The target was small ribosomal subunit protein bS20 from Spirochaetota.

Target sequence: MEGDLASKNLSAEKRHRQSERRRIHNKSVKSALRTCVKKLVNAVHEKDKTAAETYMRELTKQFDTAARKGIIKLNTAARKKSRMQKLVNTLMA

Starting nanobody, numbered sequentially along the chain: QLQLVESGGGLVQAGGSMRLSCAASRNVEYMELGWHRQAPGKQRELVAKIVLEYPYYADSVKGRFTISRDNTKNTVYLQMNSLKVEDTAVYYCAAEDMRTRETYWGQGTQVTVSS

In silico complex, binder last:
Amino acid sequence: MEGDLASKNLSAEKRHRQSERRRIHNKSVKSALRTCVKKLVNAVHEKDKTAAETYMRELTKQFDTAARKGIIKLNTAARKKSRMQKLVNTLMA
Amino acid sequence: QLQLVESGGGLVQAGGSMRLSCAASRNVEYMELGWHRQAPGKQRELVAKIVLEYPYYADSVKGRFTISRDNTKNTVYLQMNSLKVEDTAVYYCAAEDMRTRETYWGQGTQVTVSS
């Protein structure tokens, strides 16, 4: 009985450490997503078509990856990608 | 065709605050919106721009002015705080079509900052 409680306490501590590492990683990924968006918007602001196309591809990859990993919701990623593509299209068209 | 109508200008004492509004006649969400100003005897200069929700400011107004927008009202705002006599100018709302580089202008609103 006492050994079972000690074993459960160690398992709970392991789960807490893993949850904390995941939380920190997810926060870092979300910060990188914000940076991707800012880079793209800056390229559009500068009227730099080549940079805008490059950053749009990078943004798409990062948002898709974050959505597949469950860091952001699928509909959140879809809405952001759609808004950013519309912005790029006005510059390119 | 796009029409822009500014409002909110007037007389204010130095150190005061004022908010300008610019209503667009149609959707401007994906246009570059901005405020320019022209002081007496000077050329029109950029004050602030906004692309989606991302603002850009001239150095002379950074920290004092805030550009924002309300897409449901097709309206862009300029909140001006800590006003200086040097801010006295006619303020123009602008919308730029990024593909054609065509810029649409409002008629302007006078802002006068007295000491």

All structures and outcomes described here were computed rather than measured.

## Step 1: Aspartate 97 to threonine

With aspartate 97 changed to threonine in the binder's CDR3, predicted binding was stronger than for the starting design. Neither side chain made a lasting contact with the target, so direct contacts did not explain the gain. The variant became the running best.

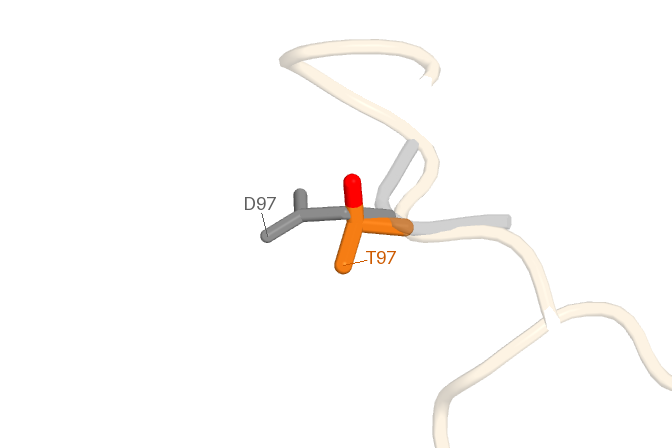
Aspartate 97 to threonine, with the old side chain gray and the new one orange; target residues, blue in other close-ups, are too distant to appear. Each close-up shows one of several predicted models, with close polar atoms joined by dashes; some don't hold up in repeat predictions, and the text doesn't count them.

## Step 2: Valine 51 to isoleucine

After the edit of valine 51 to isoleucine in CDR2, the modelled interface was plausibly less stable. Valine had rested against target Val41 and Leu87, whereas isoleucine met Val44, His45 and Leu87. The binder shifted, and its Glu29 lost a salt bridge to target Arg83. The larger side chain may have fitted poorly here, and valine was retained.

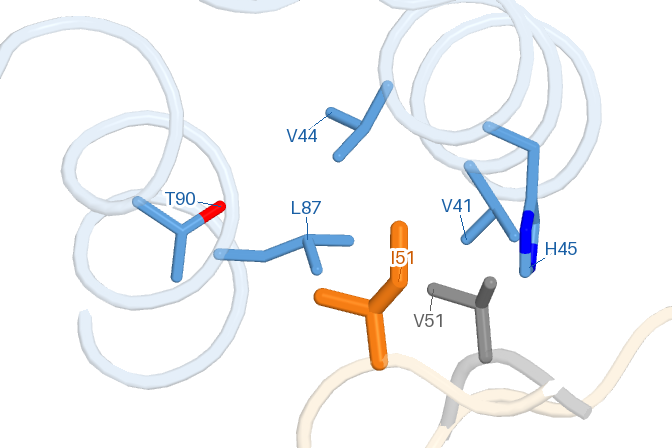
Valine 51 to isoleucine, with target Val41, Val44, His45, Leu87 and Thr90.

## Step 3: Arginine 101 to glycine

Modelled with the target, the arginine 101 to glycine variant seemed a weaker binder and was set aside. This CDR3 position had no stable target contact in either the running best or the variant. Elsewhere, binder Tyr56 lost its hydrogen bond to target Asn42, and binder Leu52 left target Arg83. Glycine may have acted indirectly by making the loop more flexible.

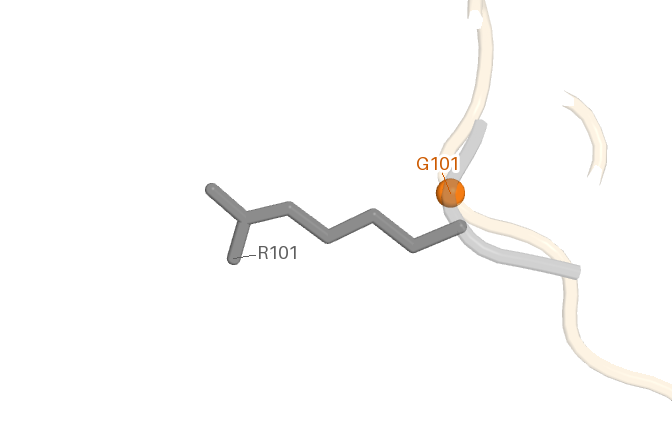
Arginine 101 to glycine, with no target residue near enough to show.

## Step 4: Glutamate 53 to glutamine

The predicted grip on the target loosened sharply when glutamate 53 in CDR2 became glutamine. Glutamate had formed a salt bridge with target Arg83, which glutamine only grazed. Because the side chains are similar in size, the missing negative charge was the likely cause. Glutamate stayed.

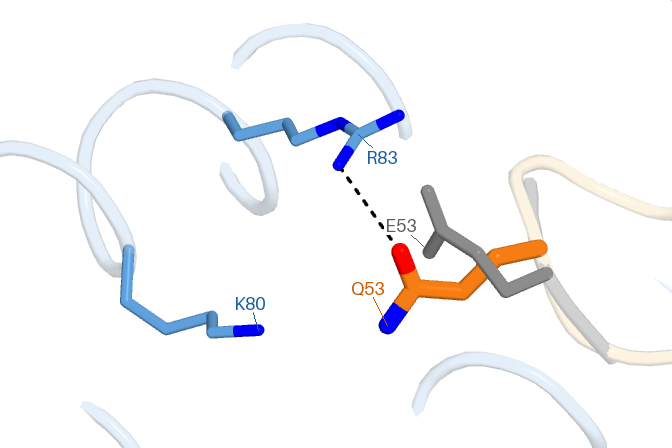
Glutamate 53 to glutamine, with target Lys80 and Arg83.

## Step 5: Tyrosine 56 to aspartate

With tyrosine 56 changed to aspartate in CDR2, computed binding was about the same as for the running best. Aspartate still touched target His45 but lacked tyrosine's hydrogen bond to Asn42. The binder moved, its Glu29 exchanging target Arg83 for Lys86 as a salt bridge partner and its Lys49 gaining a hydrogen bond to the target's His45 backbone. Gains and losses may have cancelled, and the edit was not kept.

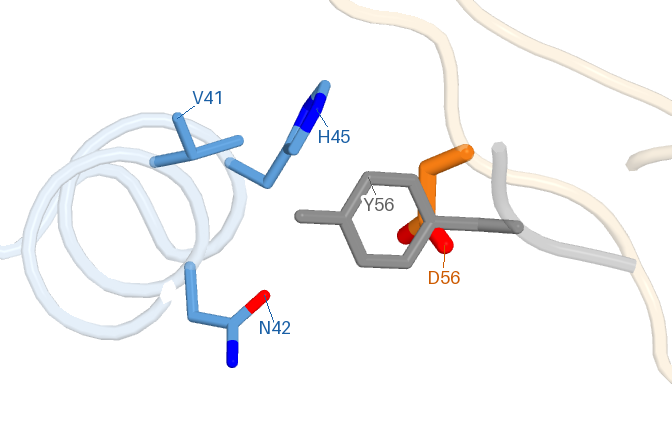
Tyrosine 56 to aspartate, with target Val41, Asn42 and His45.

## Step 6: Arginine 99 to lysine

After arginine 99 in CDR3 became lysine, the predicted interface was plausibly as stable as before. Lysine preserved the packing against target Ala93 but lost hydrogen bonds to the backbones of Thr90 and Ala93. Those bonds apparently mattered little when a long, positive side chain remained. The running best kept arginine.

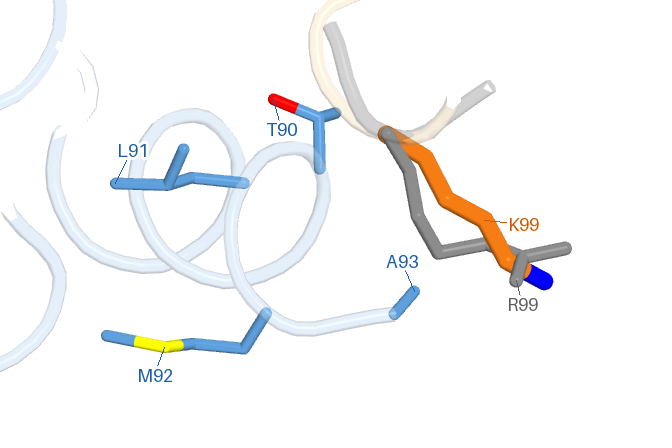
Arginine 99 to lysine, with target Thr90, Leu91, Met92 and Ala93.

## Step 7: Glutamate 53 to alanine

The glutamate 53 to alanine variant seemed a far weaker binder in the modelled complex and was discarded. Alanine formed no lasting contact to replace the salt bridge with target Arg83, and neighbouring binder Leu52 also lost touch with that arginine. Together with the glutamine result, this suggested that the running best depended on a negative charge here.

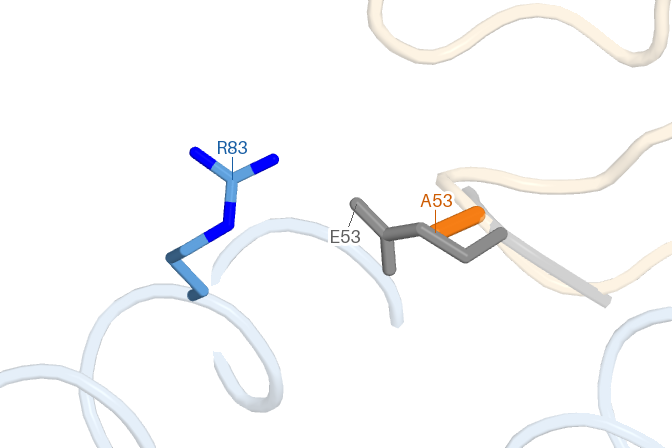
Glutamate 53 to alanine, with target Arg83.

## Step 8: Valine 51 to alanine

The computed grip tightened when valine 51 became alanine, and this variant, which also carried Thr97, became the running best. Where valine had pressed against target Val41 and Leu87, alanine only brushed Val44, His45 and Leu87. The binder resettled, its Glu32 packing against target His45 and Lys47 and its Lys49 hydrogen bonding to the His45 backbone. Binder Glu29 and Tyr30 lost their contacts with target Arg83.

Isoleucine had produced the same Lys49 bond with the opposite outcome, so that bond alone could not explain the gain. More plausibly, a small residue at position 51 let the surrounding side chains seat better.

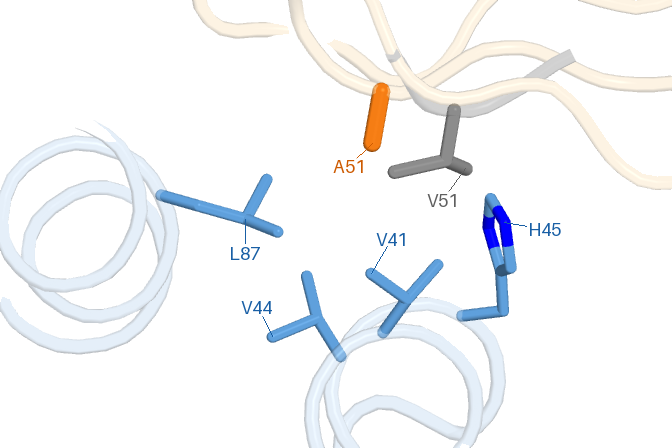
Valine 51 to alanine, with target Val41, Val44, His45 and Leu87.

## Step 9: Leucine 52 to tryptophan

With leucine 52 changed to tryptophan in CDR2, predicted binding was far weaker than for the running best. Leucine had lain against target Lys86, Leu87 and Thr90, while tryptophan met Arg83 and Lys86 in a shifted pose. Binder Tyr54 and Tyr56 gained some packing, but Glu32 lost its salt bridge to target Lys47. The bulky ring probably pushed the binder out of position, and leucine was retained.

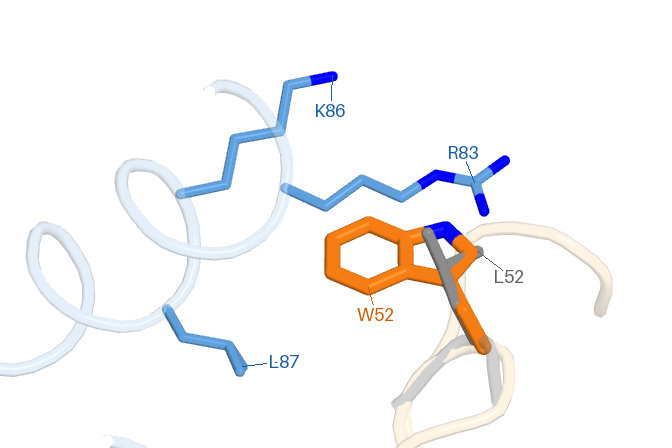
Leucine 52 to tryptophan, with the old binder laid onto the new pose beside target Arg83, Lys86 and Leu87.

## Step 10: Glutamate 32 to asparagine

After the edit of glutamate 32 to asparagine in CDR1, the modelled interface was plausibly much less stable. Glutamate had packed against target His45 and Lys47, hydrogen bonding to the first and forming a salt bridge with the second. The variant could not be placed reliably, leaving its contacts unknown, but a shorter, neutral side chain would be unlikely to fill both roles. The edit was dropped.

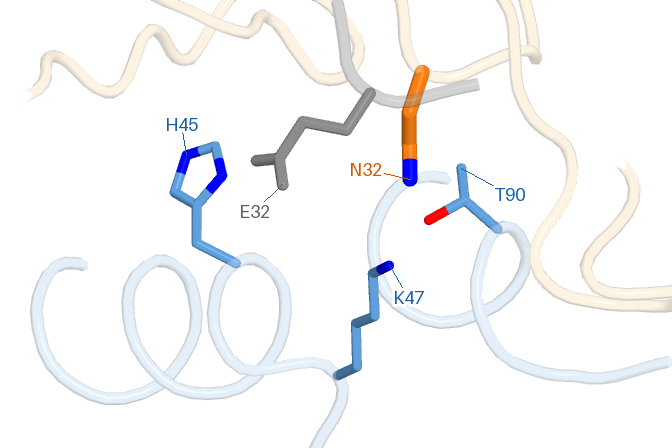
Glutamate 32 to asparagine, with target His45, Lys47 and Thr90.

## Step 11: Methionine 98 to histidine

Modelled in complex, the methionine 98 to histidine variant seemed a much weaker binder and was not carried forward. This CDR3 methionine had spanned target Lys47, Thr90 and Leu91, of which histidine reached only Leu91. Binder Glu32 also lost its packing, and a regained salt bridge between binder Glu53 and target Arg83 did not compensate. A flexible, nonpolar chain presumably followed this surface better than a polar ring.

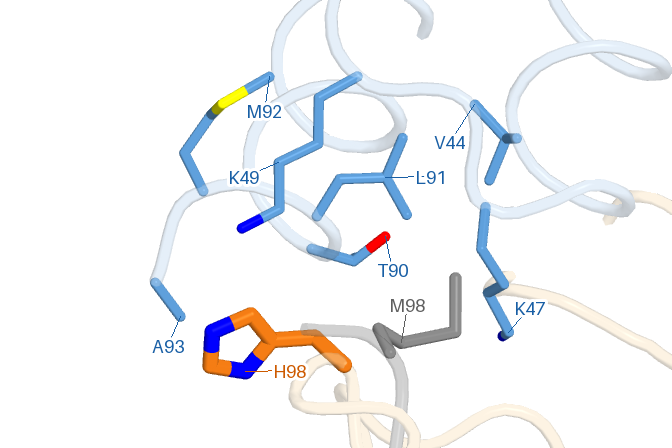
Methionine 98 to histidine, with target residues including Val44, Lys47, Thr90 and Leu91.

## Step 12: Leucine 52 to arginine

The predicted grip loosened greatly when leucine 52 became arginine, so the running best stood. No dependable pose emerged to show what replaced leucine's packing. Arginine might have brought positive charge too near target Arg83 and Lys86, although the tryptophan result suggested that extra size alone could be costly.

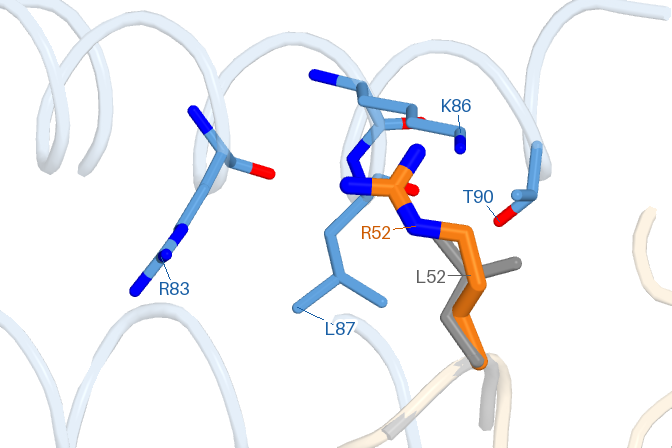
Leucine 52 to arginine, with the variant laid onto the earlier pose beside target Arg83, Lys86, Leu87 and Thr90.

## Step 13: Glutamate 32 to arginine

With glutamate 32 changed to arginine, computed binding was far weaker than for the running best. Arginine still hydrogen bonded to target His45, but it set a positive charge beside target Lys47, where the salt bridge had been. Binder Lys49 also lost its bond to the target backbone. Like asparagine, this edit pointed to a need for negative charge at position 32, and glutamate stayed.

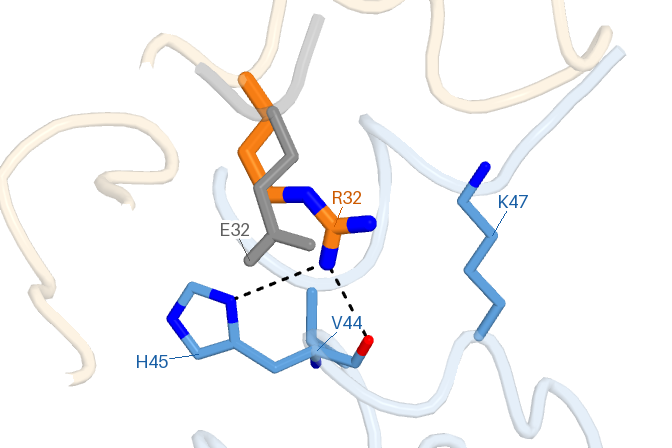
Glutamate 32 to arginine, with target Val44, His45 and Lys47.

## Step 14: Arginine 99 to leucine

After arginine 99 became leucine, the predicted interface was plausibly far less stable, and the edit was rejected. Arginine had rested on Met92 and Ala93 at the end of the target chain. The variant's placement was too uncertain to reveal new contacts. Since lysine had been tolerated in an earlier design, length or positive charge may have been what leucine lacked.

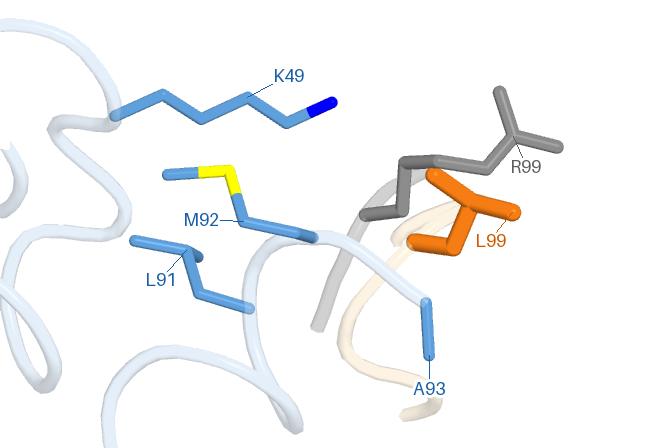
Arginine 99 to leucine, with the target's Lys49, Leu91, Met92 and Ala93.

## Step 15: Tyrosine 56 to aspartate, alongside Ala51

The tyrosine 56 to aspartate variant, now modelled with Ala51 present, seemed a weaker binder, and tyrosine was kept. Both side chains touched target His45, and the edit even separated the like charges of binder Lys49 and target Lys47, so the contacts did not readily explain the loss. The same edit had been neutral in step 5, suggesting that the aromatic ring mattered more once the binder had resettled.

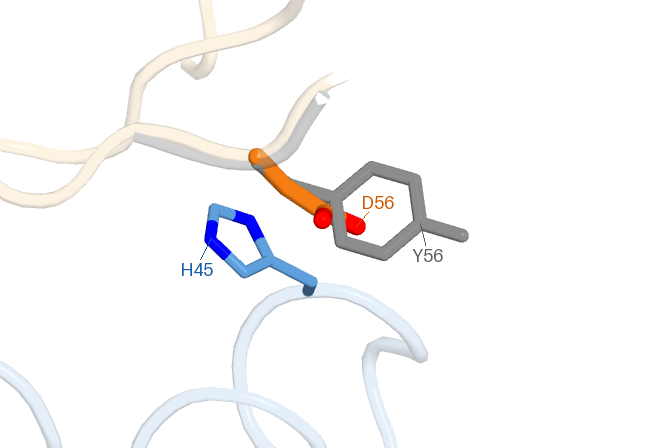
Tyrosine 56 to aspartate, with target His45.

## Step 16: Lysine 49 to tyrosine

The computed grip loosened sharply when lysine 49 in the binder's CDR2 became tyrosine. Despite lying near the positive target Lys47, lysine had packed against target His45 and hydrogen bonded to its backbone. The variant gave no trustworthy pose, but a rigid ring may have been unable to reproduce that fit. Lysine remained.

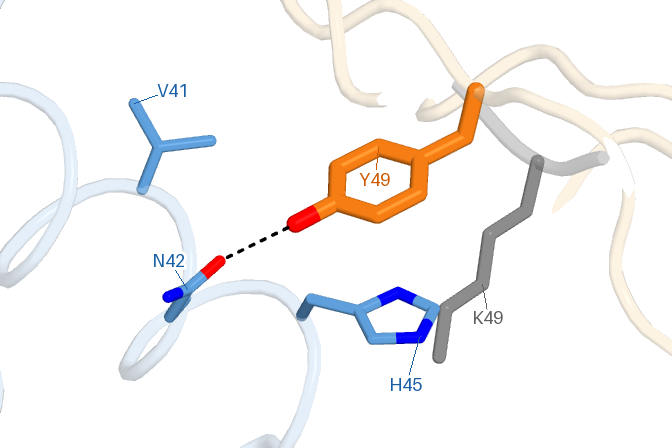
Binder lysine 49 to tyrosine, with target Val41, Asn42 and His45.

## Step 17: Tyrosine 30 to leucine

With tyrosine 30 changed to leucine in CDR1, predicted binding was about the same as for the running best. Tyrosine had only skimmed target Lys86 and Thr90, while leucine leaned on Ala93. This looked like an exchange of minor contacts, and the edit was not adopted.

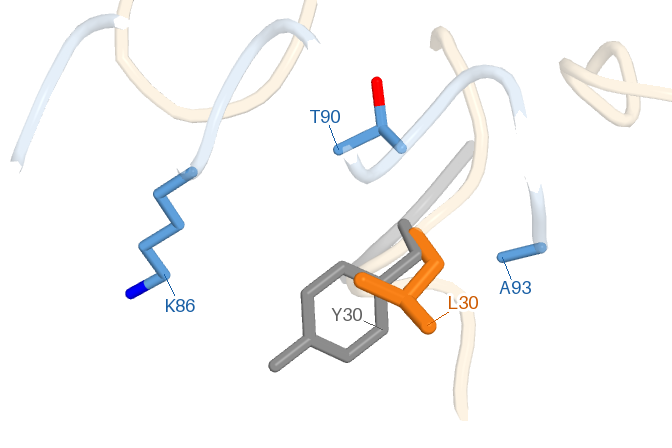
Tyrosine 30 to leucine, with target Lys86, Thr90 and Ala93.

## What the predictions favored

The best design overall combined aspartate 97 to threonine with valine 51 to alanine. Its interface was modelled with confidence, and its predicted binding was far better than that of the starting nanobody.

Final sequence: QLQLVESGGGLVQAGGSMRLSCAASRNVEYMELGWHRQAPGKQRELVAKIALEYPYYADSVKGRFTISRDNTKNTVYLQMNSLKVEDTAVYYCAAETMRTRETYWGQGTQVTVSS

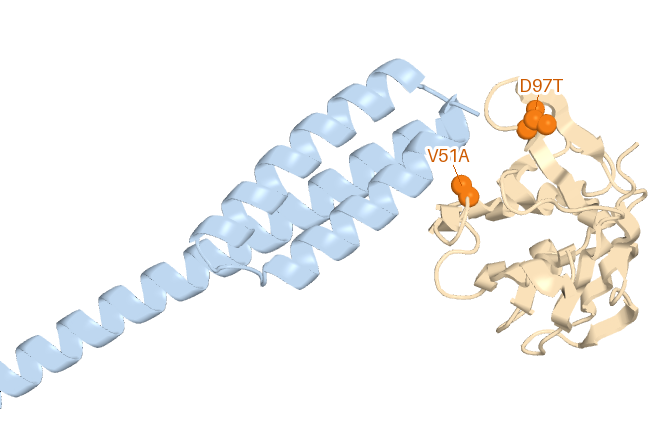
The final complex, with the target pale blue, the binder pale orange and the side chains of binder Ala51 and Thr97 as orange spheres.

The predictions favored a binder that engaged target His45 and Lys47 together with the stretch from Lys86 to Ala93. On the binder, this meant a negative glutamate at 32, a lysine at 49 reaching the target backbone, a moderately sized nonpolar leucine at 52, a flexible methionine at 98 and a long, positive residue at 99. Tyrosine was preferred to aspartate at 56 in the final pose. Binder Tyr54 covered target Val41, Met84 and Leu87, although no edit tested it.

A small side chain at binder position 51 and threonine at 97 helped despite making little or no contact. Glutamate at 53 was strongly favored while it paired with target Arg83, but that salt bridge was absent from the final interface and the position was not retested. The models argued against added bulk at 51 or 52, a neutral or positive residue at 32, tyrosine at 49, histidine at 98, leucine at 99 and glycine at 101.